# Editing a minibinder against a Streptomyces RelE/ParE family toxin

The surface this binder covered was a stretch of largely hydrophobic β-strands, bordered by loops and charged helical residues. It belongs to a Streptomyces RelE/ParE family toxin from a type II toxin-antitoxin system.

Target sequence: MTNGQDRTIAEITQEARARCLRLGAGVVEAVESLCAELEKNPTLGRPARSAVGGMKLYTTRIEGTGTRPALTVTYVYDAPPPEPGLIRVALVSPVHFAGGDTGF

Starting 78-residue minibinder: SRRARVAQRARLVAASVLIAVLEARRSGGEEDRRLREMTFEEIERVFLDELRREGIDEPEELRLARREFREIHREVLG

This is the structural model for those sequences.
């Protein structure tokens, strides 16, 4: 939006981007598409129970394709008036990578 | 003001890095192993590098940023 309305900006940390690259083809692009959606709807994710430093924590899911796994995305959302809303993607994990159940 | 903007950016970056580490430690799998194993010094280095890429690299700004990082670190991992 360019008409003086508040604008939310979503971005990915360099660390999160590097991890997306290691996860495989198409992952960075999928997360970037999610960021575009988050700029339109910052609260589309499922809220966490706690805030961090006054910022809200959310998770959301990107469905998989034949060439890319489904992904869980954790992001922080901060909208302190009068500043624009800011979203930063903190973690991207494959859904069935819950091989983290074996975390060792 | 620029000082307020630096503080806001530092809090956002600190939260994003520290939450990623926390979540990797609690439920991350093999792809998150690097995050899970980061030391405090490595986490702080990633945080400072992110700020420097945003042009936040003056000594006063970095002192402010480290103060914000310590506060968020205590809240998230402390």
């Amino acid at each position: 939006m360019t008409n003086g309305q508040d604008r939310t900006i979503a971005e990915i940390t360099q660390e999160a981007r590097a991890r997306c690259l290691r996860l495989g083809a198409g992952v960075v692009e999928a997360v970037e598409s999610l960021c575009a959606e988050l700029e339109k709807n910052p609260t589309l994710g499922r809220p966490a129970r706690s805030a961090v430093g006054g910022m809200k924590l959310y998770t959301t899911r990107i469905e998989g394709t034949g060439t890319r796994p489904a992904l869980t995305v954790t992001y922080v959302y901060d909208a302190p008036p009068p500043e624009p809303g800011l979203i930063r993607v903190a973690l991207v994990s494959p859904v069935h990578f819950a091989g983290g159940d074996t975390g060792f | 003001s620029r000082r307020a903007r630096v503080a806001q950016r530092a809090r956002l970056v600190a939260a994003s890095v520290l939450i990623a580490v926390l979540e990797a430690r609690r439920s991350g799998g093999e792809e998150d192993r690097r995050l899970r194993e980061m030391t405090f010094e490595e986490i702080e280095r990633v945080f400072l590098d992110e700020l420097r890429r945003e042009g936040i690299d003056e000594p006063e700004e970095l002192r402010l940023a480290r103060r914000e990082f310590r506060e968020i670190h205590r809240e998230v991992l402390g």

All structures and outcomes here were computed, with no experimental confirmation. Each mutant was built from, and compared with, the best design so far, called the reference. All edits were to the binder.

## Glutamate 23 to leucine, isoleucine 43 to alanine

In the model, these edits appeared to improve binding, and both were kept. On helix 1, Glu23 had rested against target Leu91; leucine reached target Thr74 too, plausibly suiting that uncharged patch better. Position 43, on helix 3, made no lasting contact either way, though neither edit was tested alone.

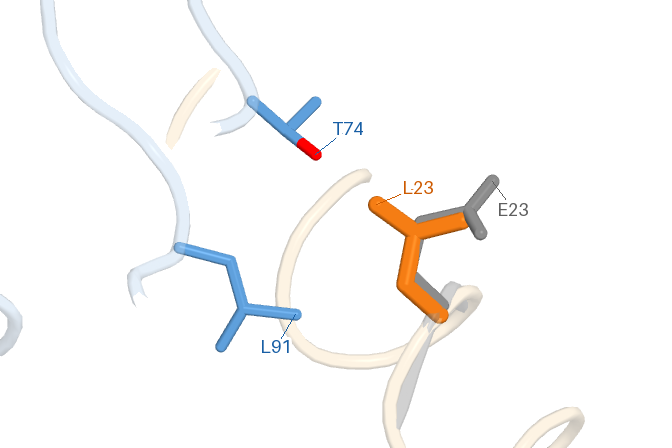
Glutamate 23 to leucine near target Thr74 and Leu91, with the old side chain gray, the new one orange and target residues blue. The close-ups each come from a single predicted structure, whose polar contacts are dashed; only those that persist from model to model count as bonds in the text.

## Aspartate 32 to glutamate, isoleucine 72 to serine

Modeling suggested that this mutant lost a great deal of affinity, so it was dropped. Loop residue 32 traded its salt bridge with target Arg19 for a hydrogen bond to target Ser93. On helix 4, serine lost isoleucine's faint contact with target Val52 and Gly53. Either edit could have been responsible.

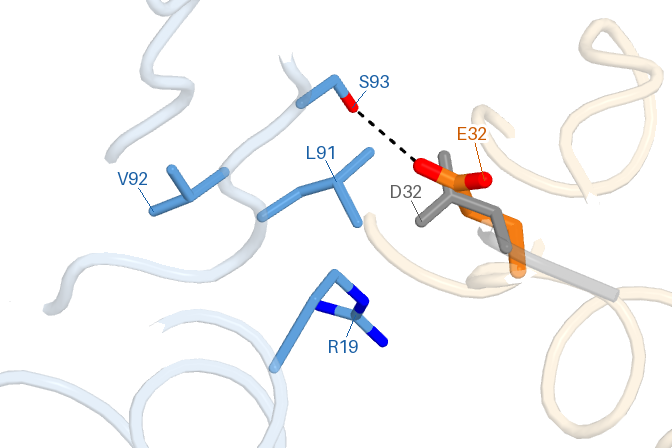
Aspartate 32 to glutamate, with target Arg19 and Ser93.

## Alanine 7 to isoleucine, leucine 18 to alanine, arginine 26 to glutamate

The computed verdict on this trio was beneficial, making it the reference. None of these helix 1 positions consistently touched the target before or after. Elsewhere, binder Gln8 gained contact with target Leu86 while other contacts lapsed, leaving the improvement unexplained.

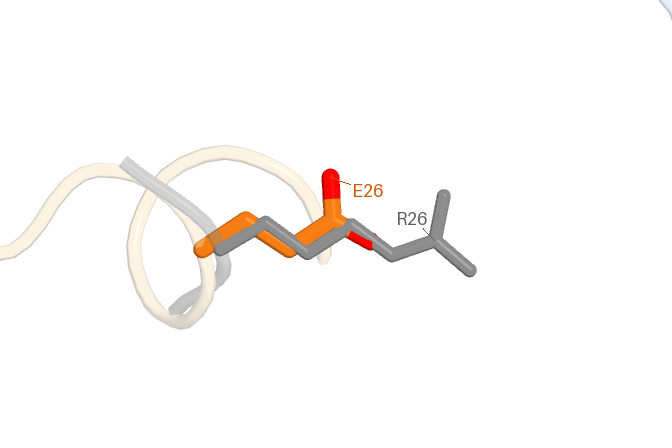
Arginine 26 to glutamate, with no target residue near enough to draw.

## Glutamate 54 to glutamine

Glutamine here appeared to weaken modeled binding and was discarded. On helix 3, Glu54 had formed a salt bridge with target Arg88 while sitting near the like-charged target Glu11. Neutral glutamine only grazed both, suggesting that the attraction had outweighed the repulsion.

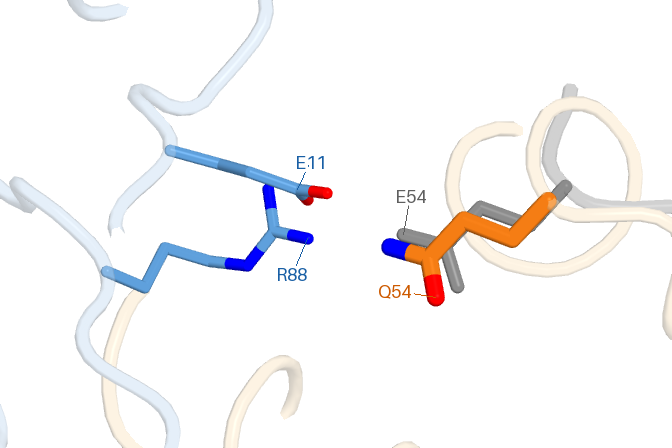
Glutamate 54 to glutamine, with target Glu11 and Arg88.

## Serine 16 to leucine, arginine 53 to histidine

With these edits, predicted affinity fell sharply, and the reference stood. Ser16 on helix 1 had lain against target Arg88 and Ala90, and Arg53 on helix 3 against target Gln14. The mutant could not be placed reliably on the target, so crowding by leucine was only a guess.

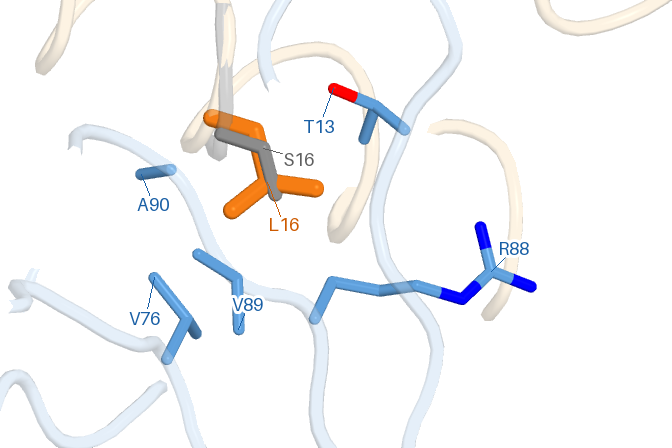
Serine 16 to leucine, with target Val76, Arg88 and Ala90.

## Serine 16 to histidine

The prediction for histidine alone was strongly detrimental, and serine stayed. The ring kept serine's neighbors and reached target Thr13, but binder Glu50 lost its packing against target Thr13 and Gln14. Extra bulk here probably displaced a neighboring part of the interface.

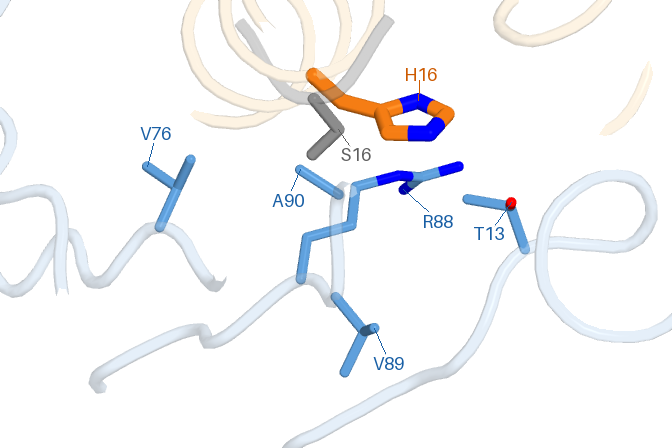
Serine 16 to histidine, with target Thr13, Arg88 and Ala90.

## Glutamine 8 to arginine, aspartate 49 to arginine

This mutant appeared to bind better in the model and became the reference. On helix 1, Gln8 had touched only target Leu86. Arginine added a salt bridge to target Asp78, hydrogen bonds to the target backbone at Asp78 and Pro84, and contact with target Pro80 and Glu83. On helix 3, previously unengaged position 49 formed a salt bridge with target Glu15. Both arginines seemed to complement acidic patches, though their contributions were not separated.

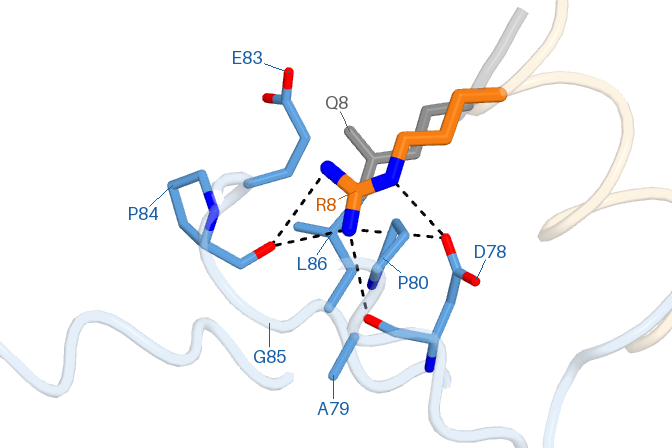
Glutamine 8 to arginine, with target Asp78, Pro80, Glu83, Pro84 and Leu86.

## Leucine 35 to aspartate

Modeling indicated that aspartate cost affinity, so it was rejected. Leu35, on helix 2, had merely brushed target Leu91. Aspartate paired with target Arg19 but also approached target Glu15, whose like charge may have outweighed the new salt bridge.

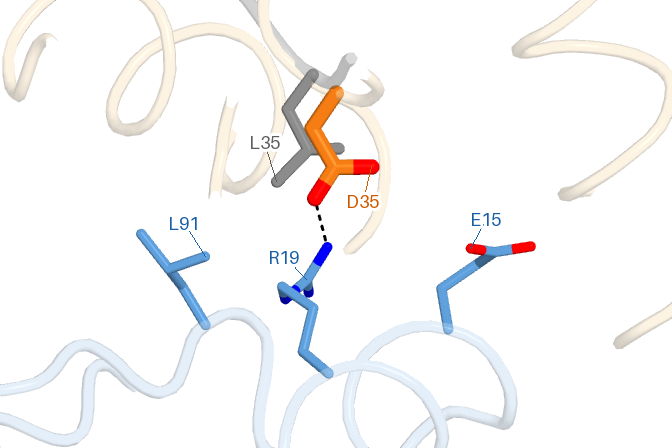
Leucine 35 to aspartate, with target Glu15, Arg19 and Leu91.

## Valine 13 to tyrosine, glutamate 31 to tyrosine

The two tyrosines were predicted to be inconsequential together, and neither was kept. On helix 1, Tyr13 hydrogen-bonded to target Arg88, which valine had only skimmed, but binder Glu54 lost its salt bridge there. Loop residue 31 exchanged hydrogen bonds with target Arg19 and His96 for packing against target Arg19, Leu23 and Pro94. Gains and losses apparently balanced.

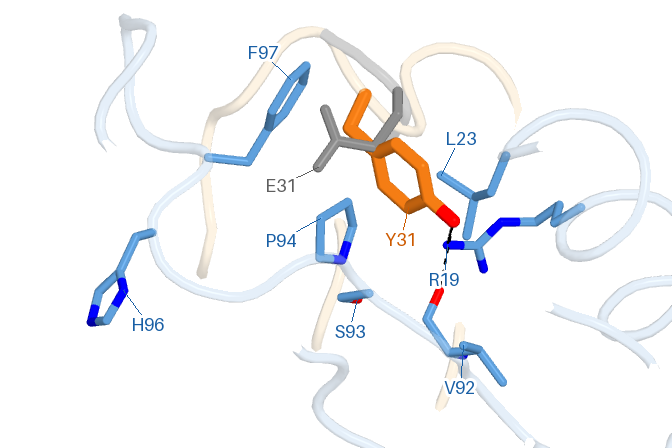
Glutamate 31 to tyrosine, with target Arg19, Leu23, Pro94 and His96.

## Arginine 34 to leucine, glutamate 50 to histidine

In the model, this pair left binding weaker and was set aside. Leucine removed a salt bridge from helix 2 to target Glu15. On helix 3, His50 hydrogen-bonded to target Glu15 and Arg88 but lacked glutamate's bonds to the target backbone at Gln14 and Glu15. Either loss might have mattered.

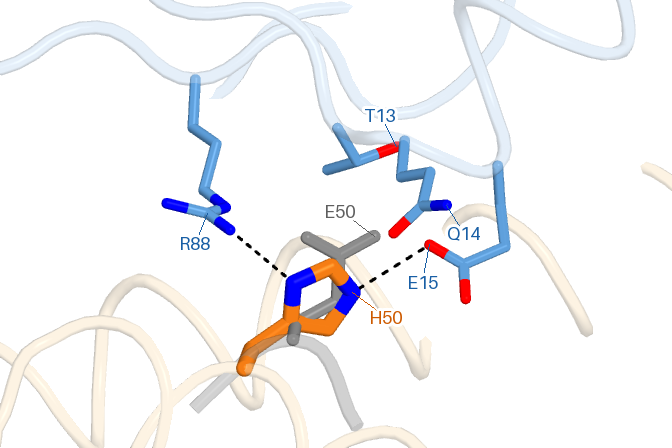
Glutamate 50 to histidine, with target Thr13, Gln14, Glu15 and Arg88.

## Alanine 20 to proline

Modeling suggested that the binder gained affinity with proline, which was carried forward. Alanine had contacted target Leu91; proline also met target Ala90. Proline usually disrupts helices, but at this spot in helix 1 its compact ring may have fitted the hydrophobic strand more closely.

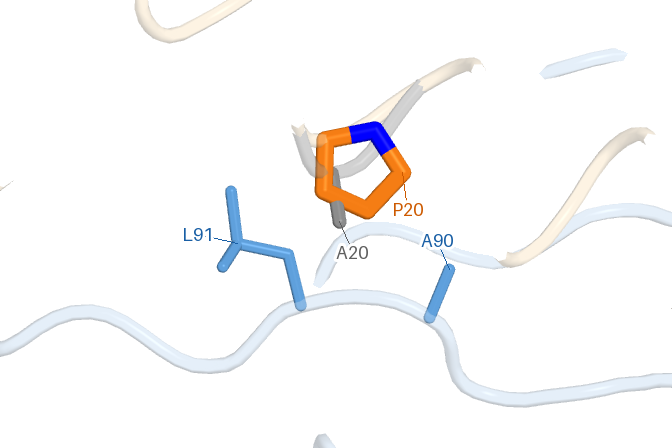
Alanine 20 to proline, with target Ala90 and Leu91.

## Arginine 8 to leucine, serine 16 to asparagine, glutamate 31 to glutamine

The computed verdict was severely detrimental, and the reference remained. No dependable binding arrangement emerged. Leucine could not reproduce Arg8's polar bonds, and asparagine enlarged the residue beside target Ala90, making both plausible causes. Binder Glu31 had no persistent contact in this reference.

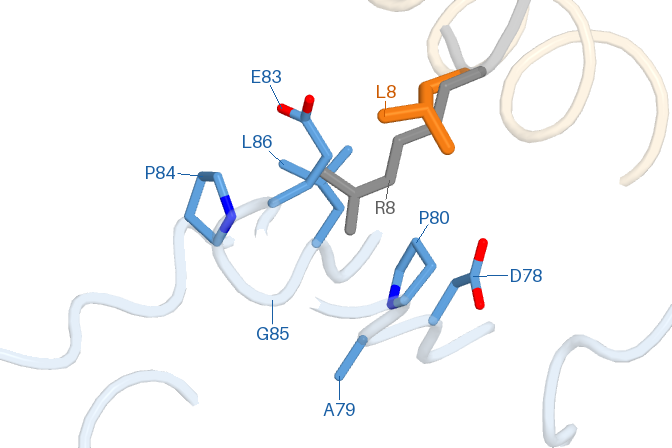
Arginine 8 to leucine, with target Asp78, Pro80, Pro84 and Leu86.

## Arginine 9 to valine, leucine 23 to methionine

Modeled binding appeared no better or worse with these helix 1 edits, which were not adopted. Valine removed a positive charge near target Arg88 and made no lasting contact. Methionine met target Thr74 and Leu91 as leucine had, suggesting that either hydrophobic side chain could serve.

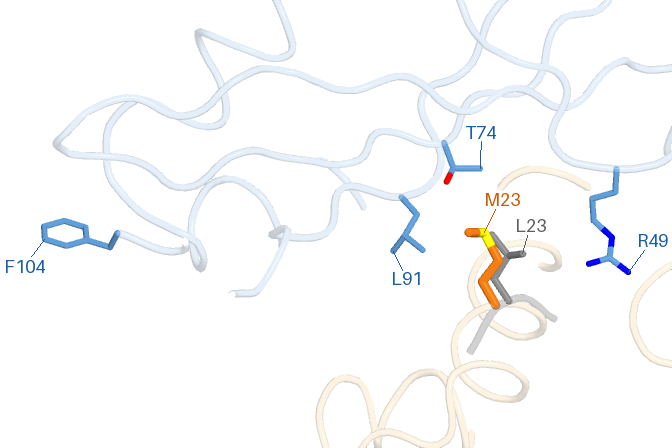
Leucine 23 to methionine, with target Thr74 and Leu91.

## Arginine 8 to proline, leucine 12 to phenylalanine

Predicted affinity dropped steeply for this mutant, and it was discarded. Proline lost all of Arg8's contacts and may have distorted helix 1. Phenylalanine kept leucine's contacts with target Met55, Val76, Leu86 and Arg88 and added target Tyr77, Asp78 and Ile87, but binder Arg11, Ala15 and Ser16 each lost an interaction. The larger ring might have shifted the helix.

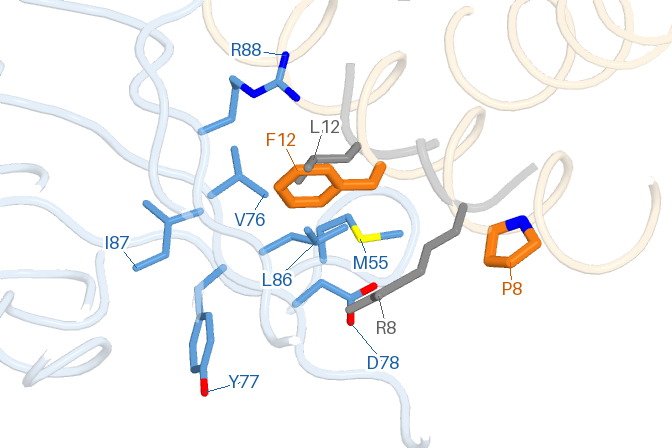
Leucine 12 to phenylalanine and arginine 8 to proline, with target Met55, Val76, Asp78, Leu86 and Arg88.

## Glutamate 50 to tyrosine, isoleucine 72 to leucine, valine 76 to alanine

This combination was computed to be highly detrimental and went no further. Tyr50 kept the bond to target Glu15's backbone but lost the one to target Gln14, along with contact at target Thr13. On helix 4, Leu72 settled against target Gly53, while Ala76 loosened valine's hold on target Val52. Both mutants replacing Glu50 fared worse, hinting that its carboxylate mattered, though neither isolated it.

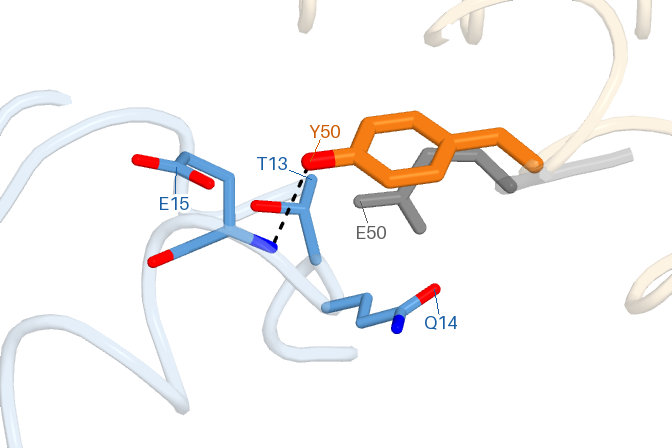
Glutamate 50 to tyrosine, with target Thr13, Gln14 and Glu15.

## Glycine 28 to histidine, valine 46 to asparagine

In the model, these edits left binding about the same, and neither was retained. Loop position 28 stayed clear of the target, while position 46 on helix 3 touched target Glu15 with either side chain.

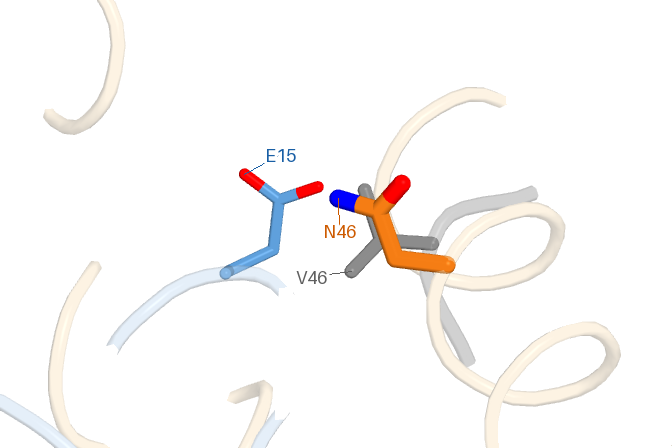
Valine 46 to asparagine, with target Glu15.

## The final design and what the predictions favored

The best design was the mutant that introduced Pro20, also carrying Ile7, Arg8, Ala18, Leu23, Glu26, Ala43 and Arg49. It was predicted to bind far better than the start, with a confidently modeled interface in which binder Glu26 now formed a salt bridge with target Arg49.

Final sequence: SRRARVIRRARLVAASVAIPVLLARESGGEEDRRLREMTFEEAERVFLRELRREGIDEPEELRLARREFREIHREVLG

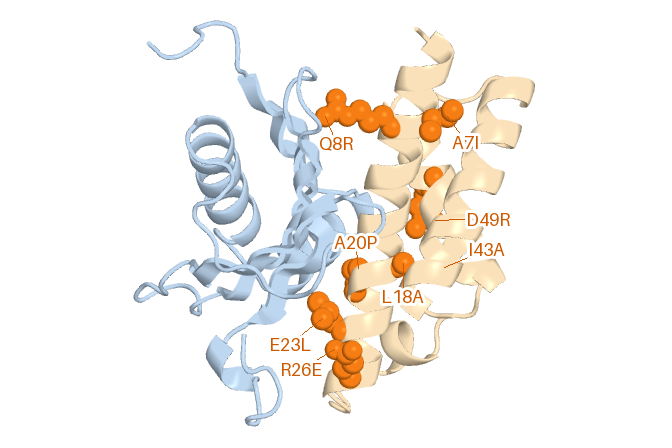
The final complex, with the target pale blue, the binder pale orange and side chains differing from the start as orange spheres.

The predictions favored a mostly hydrophobic helix 1 face over the target's strands: Leu12, Ala15, Ile19, Pro20 and leucine or methionine at 23, with a small serine at 16. Around it they favored complementary charges, with binder Arg8, Asp32, Arg49 and Glu54 facing target Asp78, Arg19, Glu15 and Arg88, respectively, and binder Glu50 bonding to the target backbone.

Single edits argued against bulk at binder position 16, neutralizing Glu54 and placing an acid at 35. Combined edits suggested, less directly, that Arg8, Leu12, Asp32 and Glu50 were best left alone.